An aspartate in a loop of serine acetyltransferase, an enzyme of cysteine biosynthesis, lies among hydrogen-bonding and charged side chains of the nanobody examined here. The enzyme comes from Gammaproteobacteria, and the sequence shown may be a single domain. All structures and binding effects are computational estimates that experiments would have to confirm.

Target sequence: MSKFNFVSDYNAYVTFYKYKSPLPIFQVFMTPGFLLLILYRFYSSIYCLGGIFRFLGRLLWLLTYFLFGCDINPRCKIYGTLIMPHPVGIVLGEGVVLDGCNVIYQNVTLGVNRGHYPHLKNVTVYTSAVVCGDVKLEDEIIPALSKILKNK

Starting nanobody: QVQLQESGGGLVQAGGSLRLSCAVSGSSLYIARVGWYRQAPGKQREFVASINEYGFTNYRDSVKGRFTISRDNAKNTVYLQMNSLKPEDTAVYYCNAKAVDAETYAGAYDYWGQGTQVTVSS

Backbone model:
Amino acid sequence: MSKFNFVSDYNAYVTFYKYKSPLPIFQVFMTPGFLLLILYRFYSSIYCLGGIFRFLGRLLWLLTYFLFGCDINPRCKIYGTLIMPHPVGIVLGEGVVLDGCNVIYQNVTLGVNRGHYPHLKNVTVYTSAVVCGDVKLEDEIIPALSKILKNK
Amino acid sequence: QVQLQESGGGLVQAGGSLRLSCAVSGSSLYIARVGWYRQAPGKQREFVASINEYGFTNYRDSVKGRFTISRDNAKNTVYLQMNSLKPEDTAVYYCNAKAVDAETYAGAYDYWGQGTQVTVSS
């Protein structure tokens, strides 16, 4: 599985938006999807330390939910990087696994069905798609307004 | 309609290099991803590499470090640079485009080229 790091996330957003030198750092830090991703990585790490840190992680998760109108569960696993061009109304459940570089548009839900969650690798998910259950896709697209429900 | 034209295949000795090209034309649709697949005789078609409209790439593990996919937006052409070729890379290479409706991003459309033969001799 790929491991995430700040440089990979930063470079992905520079690449996605085609930001140009000399000051791409300011453009990236003004990018809402990047800010949400960084906040998620921070509160997910804190939440997973356990004990009193779980409480602090929950508060940061709540703040992020309030600030962006998105719900990225702290137990969601984003190993690669995630591009969110419009970080509004996105819901990523606790068992979701994202690997490689994924792009998720506004109002996308990746959720549970009968105890199973999606695992996506190098996938673009277009606006308002709902993907629930044991969906494993690599190097694909999920078109807008799709409803994909897998029982196993 | 989207049309894909591959070129650049041929015969090469092991250790050699080839560059495949896929020219993409006809665009009432939004091209979200262009990729290369290959099929050897008697085998199923397998993924080789892909690049999306934002420049993010993905590779089959067996070609990582040897193959590089890239895109020239001015020419609407995707390239596969294949270095350190092995006899096991011998196959017909197909270009694939995955598209959505340009205005709604709804619908999923797959388009395939006719293929170009790559033969790697020992």

Numbering is sequential along each chain, not by an antibody scheme. That aspartate, target Asp139, meets binder Arg33, Phe47 and Ser50. CDR2 covers a largely hydrophobic patch around target Phe16, while CDR3 lies along target Tyr126 and the stretch from Glu140 to Ala144. Each mutant is built on and compared with the running best, initially the starting nanobody.

Ala106Thr with Ala108Lys, both in CDR3, is predicted to boost binding. Thr106 packs against target Ala144 and Leu145, where alanine made only glancing contact. Lys108 keeps the contact with target Pro143 and adds a salt bridge to Glu140. Both longer side chains plausibly help by reaching more of the target, and this mutant becomes the running best.

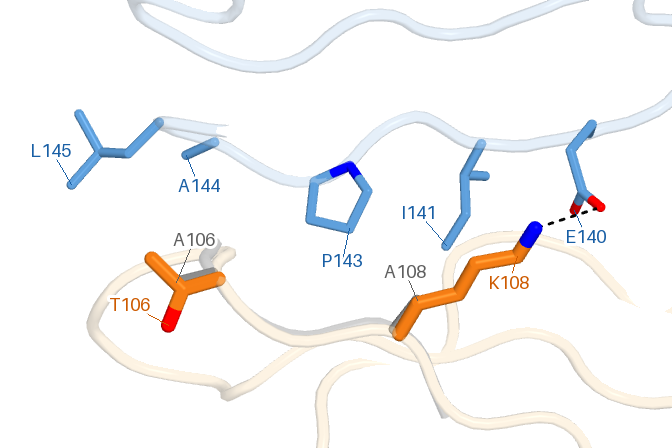
Ala108Lys and Ala106Thr near target Glu140, Pro143, Ala144 and Leu145, with old side chains gray, new ones orange and target residues blue. These views use one predicted model apiece and draw its polar contacts as dashes; a bond that most other predictions lack is treated as absent in the text.

Ala32Gly in CDR1 with Asn58Ser in CDR2 leaves predicted binding essentially unchanged. Glycine gives up most packing on target Tyr126 and Ile141, but binder Tyr30 now rests on Tyr126. Ser58 hydrogen-bonds to target Asn122 and also Asp139, which loses its bond to binder Tyr37. Gains and losses appear to cancel, and neither mutation is kept.

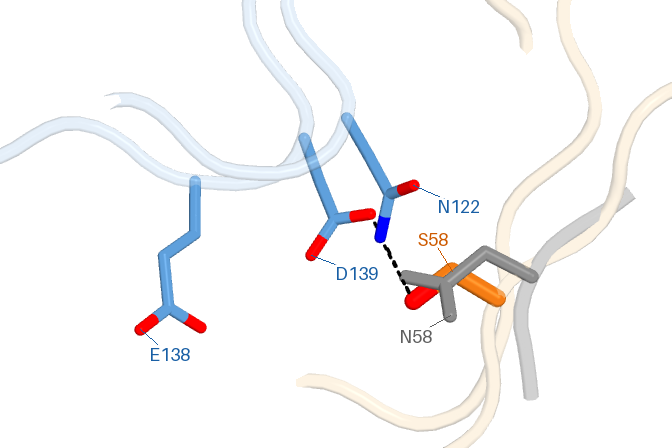
Asn58Ser with target Asn122, Glu138 and Asp139.

The combination of Ser50Asn and Phe56Tyr in CDR2 with Tyr105Phe in CDR3 is computed to be unfavorable. Asn50 loses the hydrogen bond to target Asp139. Tyr56 retains target Ala12 and Cys101 but leaves Thr15, Phe16 and Ile83, suggesting that a hydroxyl suits this nonpolar patch poorly. Binder Phe105 preserves the packing on target Tyr126 and the backbone bond to Ala144, so the CDR2 mutations are the likelier cause.

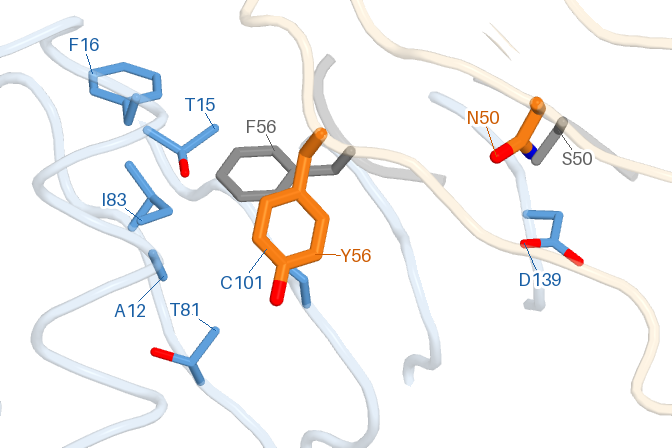
Phe56Tyr and Ser50Asn with target Ala12, Phe16, Ile83, Cys101 and Asp139.

Ser50Tyr, together with Ala99Trp and Val100Tyr in CDR3, is predicted to diminish binding sharply. The original residues bonded to target Asp139, grazed Ile141 and packed on Tyr126, respectively. The added aromatic bulk may crowd the interface, but the mutant cannot be placed reliably, so this remains conjecture.

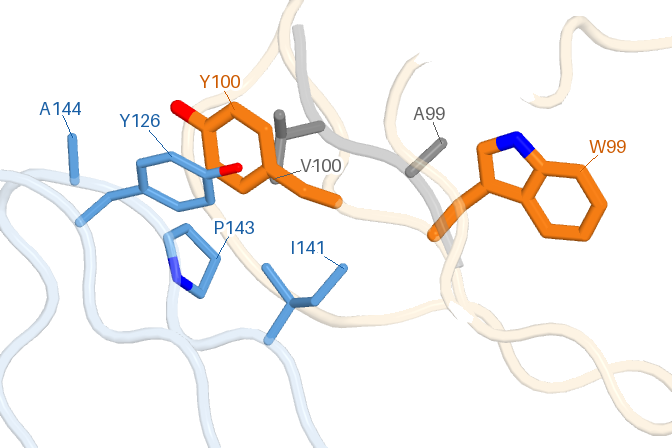
Val100Tyr and Ala99Trp with target Tyr126, Ile141, Pro143 and Ala144.

For Ser50Arg with Lys98Arg in CDR3, the computed effect is strongly unfavorable. Arg50 forms a salt bridge with target Asp139, and Arg98 bonds to that residue's backbone while pairing with Glu140. However, binder Arg33 stops packing on Asp139, and hydrogen bonds from binder Tyr37 to Asp139 and from Glu53 to target Tyr126 disappear. The arginines seem to satisfy the charges at the expense of the surrounding fit.

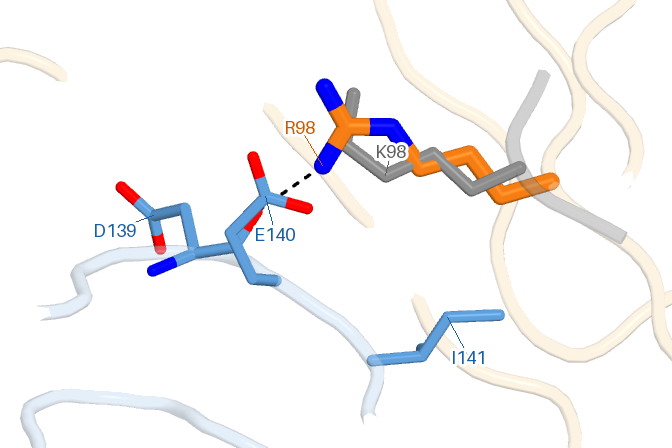
Lys98Arg with target Asp139, Glu140 and Ile141.

A large loss of binding is predicted for Ser50Asp and Tyr54Ile in CDR2 with Lys98His. Asp50 replaces a hydrogen bond with a like charge beside target Asp139, which also loses its salt bridge to binder Arg33 and contacts with Tyr37 and Phe47. His98 retains target Ile141 but not Glu140. Ile54 still packs on the hydrophobic patch, though without the bond to target Tyr105, so disruption around the acidic residues is the more plausible explanation.

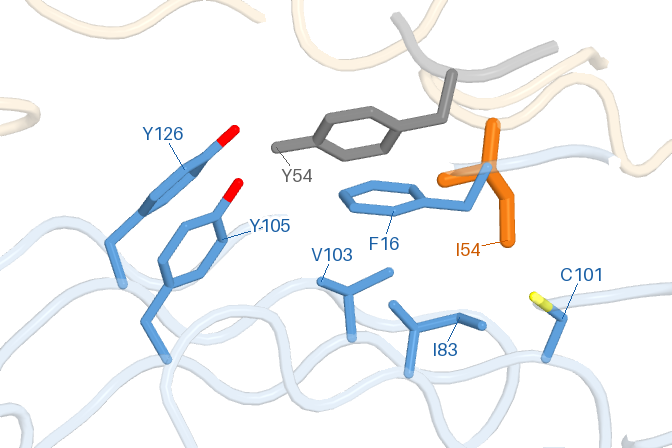
Tyr54Ile with target Phe16, Ile83, Val103 and Tyr105.

Thr106Pro with Lys108Ala is computed to be highly unfavorable. Ala108 cannot form the salt bridge to target Glu140, and Pro106 keeps Leu145 but leaves Ala144. Binder Tyr105 loses both its packing on target Tyr126 and its backbone bond to Ala144, consistent with proline reshaping CDR3. New contacts from binder Glu103 evidently do not compensate.

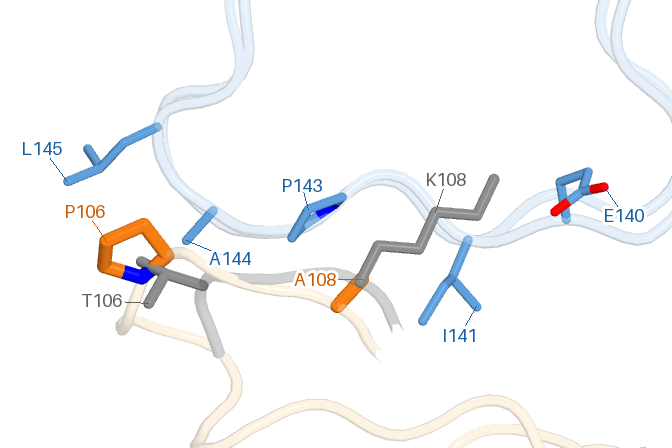
Lys108Ala and Thr106Pro with target Glu140, Pro143, Ala144 and Leu145.

Within CDR2, Glu53Thr with Phe56Trp is predicted to diminish binding markedly. The shorter Thr53 loses the hydrogen bond to target Tyr126 and finds no stable partner. Trp56, despite its larger ring, no longer packs on target Phe16, and binder Arg33 loses its bond to the Asn122 backbone. Either mutation could be responsible.

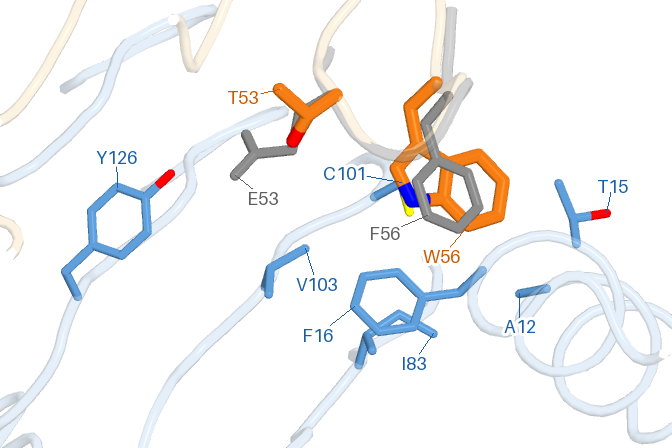
Phe56Trp and Glu53Thr with target Phe16, Ile83, Cys101 and Tyr126.

Predicted binding falls steeply with Tyr54Met and Phe56Val. Met54 keeps target Phe16 but loses Val103 and Tyr105, while Val56 holds only Cys101 of the patch that phenylalanine covered. Hydrophobic character alone thus seems insufficient without the breadth of the rings.

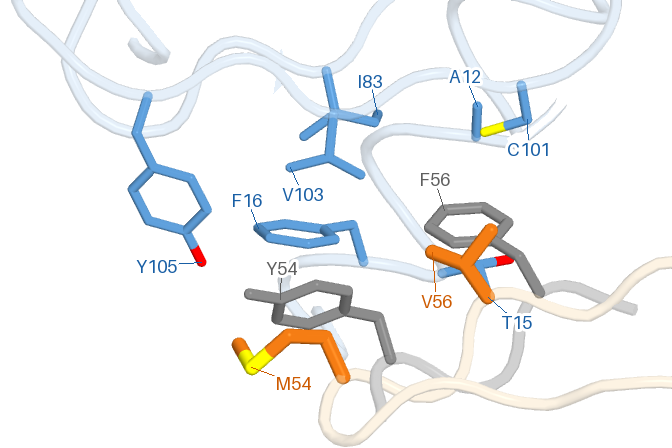
Tyr54Met and Phe56Val with target Phe16, Cys101, Val103 and Tyr105.

Arg33Leu in CDR1, combined with Tyr54Phe and Val100Leu, is computed to be favorable. Leu33 gives up the salt bridge to target Asp139 and the backbone bond to Asn122, packing instead on Asp139 and Glu140. Asp139 gains a hydrogen bond from binder Asn58 and loses that from Tyr37. Phe54 packs on target Tyr105 rather than bonding to it, and Leu100 extends beyond Tyr126 to Ile141 and Pro143. Broader nonpolar packing appears to outweigh the lost polar contacts, though no single mutation can be credited. All three enter the running best.

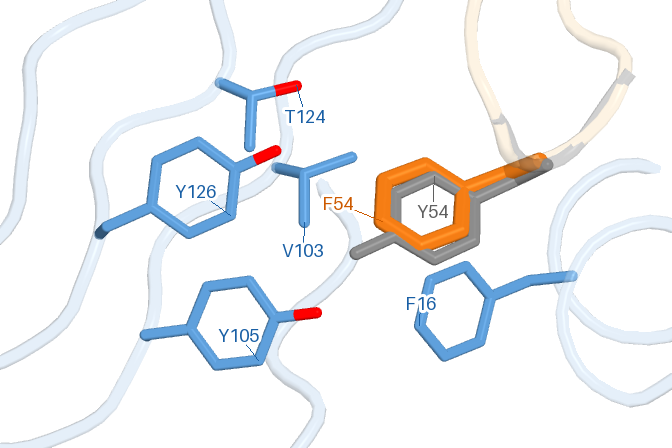
Tyr54Phe with target Phe16, Val103 and Tyr105.

Phe54Leu, Phe56Ile and Leu100Lys together are predicted to diminish binding severely. No dependable binding mode emerges, so new contacts cannot be assigned. The mutant strips both rings from the target's Phe16 patch and puts a charge where leucine met Tyr126, Ile141 and Pro143, and either change could be costly.

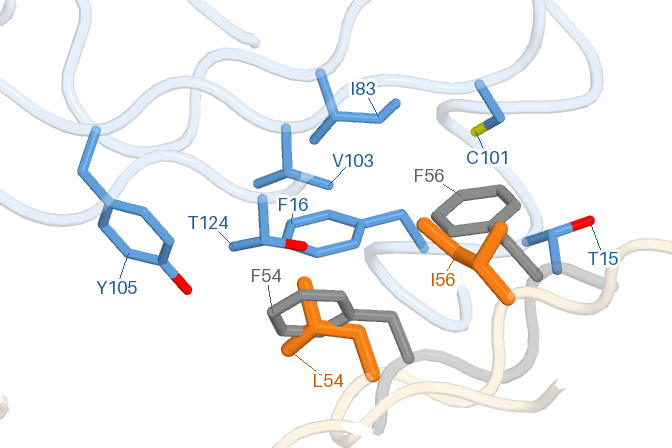
Phe56Ile and Phe54Leu with target Phe16, Ile83, Val103 and Tyr105.

Pairing Leu33Val with Gly107Tyr in CDR3 is computed to be very unfavorable. Valine no longer packs on target Asp139 and Glu140, and Tyr107, like glycine, only brushes Pro143. Binder Lys98 loses its salt bridge to Glu140, and Phe54 its contact with target Tyr105. The shorter side chain at 33, or a CDR3 constrained by losing glycine, may shift the fit.

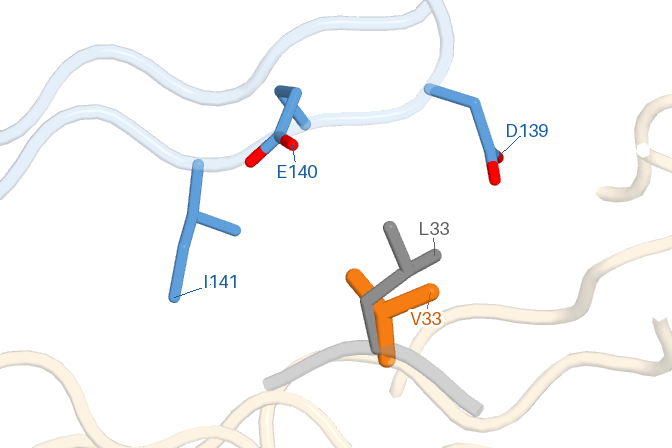
Leu33Val with target Asp139, Glu140 and Ile141.

Tyr30His in CDR1 with Asn58Asp is predicted to boost binding. His30, like tyrosine, scarcely reaches target Tyr126. Asp58 keeps the hydrogen bond to target Asn122 but trades the bond to Asp139 for packing that brings like charges close. These contacts do not explain the gain. The mutant becomes the running best.

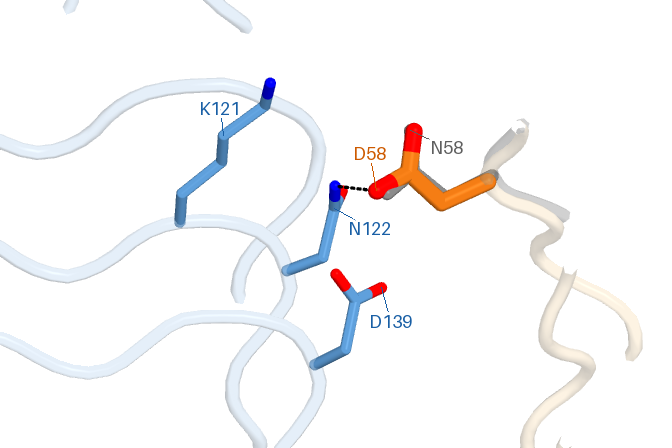
Asn58Asp with target Lys121, Asn122 and Asp139.

Glu53Leu with Lys98Asn produces a large drop in computed binding, and the complex cannot be modelled with confidence. Leucine cannot supply the hydrogen bond to target Tyr126, nor asparagine the salt bridge to Glu140, so the loss of these polar anchors is a reasonable explanation.

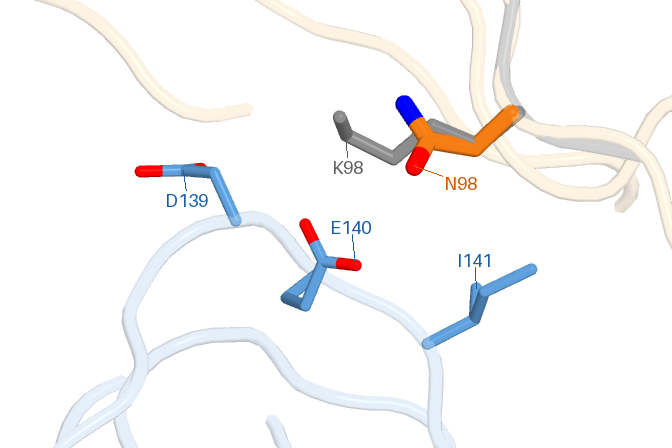
Lys98Asn with target Asp139, Glu140 and Ile141, the mutant laid onto the earlier design's pose.

Thr104Lys with Gly107Ala, both in CDR3, is computed to be neutral. Before and after, these positions merely skim target Ala144 and Pro143, respectively, which probably accounts for the tolerance. The running best stands.

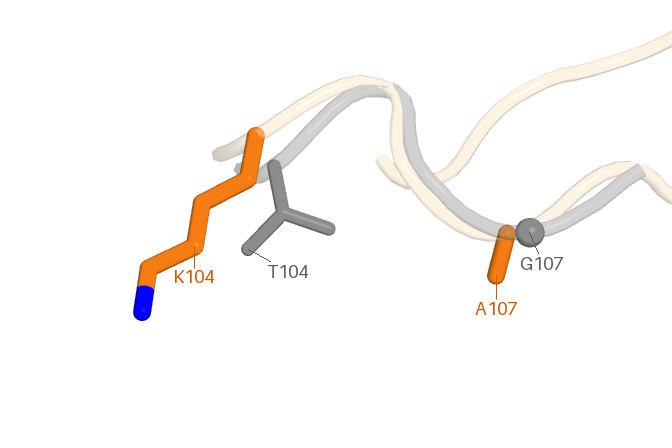
Thr104Lys and Gly107Ala, with no target residue close enough to be drawn.

His30Arg, Ser50Arg and Thr106Asn are jointly predicted to diminish binding. Arg30 has no stable target contact, and Asn106 keeps Ala144 but loses Leu145. Arg50 again forms a salt bridge with target Asp139 while binder residue 33, now leucine, loses its packing there, suggesting crowding. Binder Asp58 also approaches the like charge of target Glu138.

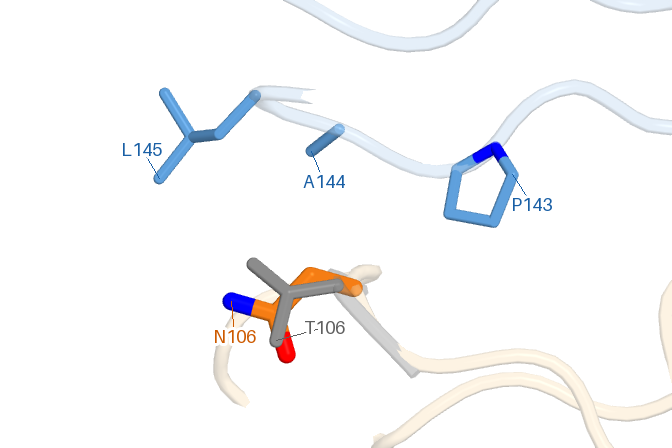
Thr106Asn with target Pro143, Ala144 and Leu145.

The best design overall carries Tyr30His, Arg33Leu, Tyr54Phe, Asn58Asp, Val100Leu, Ala106Thr and Ala108Lys. It is predicted to bind far better than the starting nanobody, with a confidently modelled interface.

Final nanobody: QVQLQESGGGLVQAGGSLRLSCAVSGSSLHIALVGWYRQAPGKQREFVASINEFGFTDYRDSVKGRFTISRDNAKNTVYLQMNSLKPEDTAVYYCNAKALDAETYTGKYDYWGQGTQVTVSS

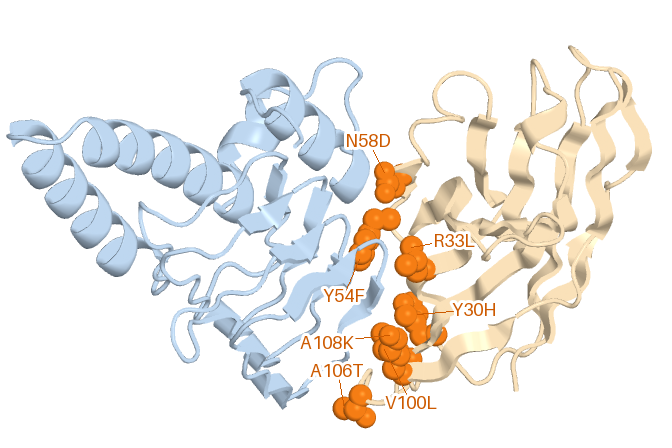
The final complex, with the target pale blue, the binder pale orange and side chains that differ from the start as orange spheres.

For this target, the predictions favor phenylalanines at binder positions 54 and 56 over the Phe16 patch, leucine at 33 against Asp139 and Glu140, and leucine at 100 across Tyr126, Ile141 and Pro143. Around this packing, they favor a small hydrogen-bonding serine at 50 for Asp139, Glu53 for Tyr126, Asp58 for Asn122, and lysines at 98 and 108 for Glu140. Binder Tyr105 and Thr106 hold CDR3 against target Ala144 and Leu145. The predictions disfavor larger or charged residues at 50, any tested replacement of Phe56, Glu53 or Lys98, aliphatic residues at 54, and proline at 106. Because the mutations were always tested in combination, each of these preferences is an inference.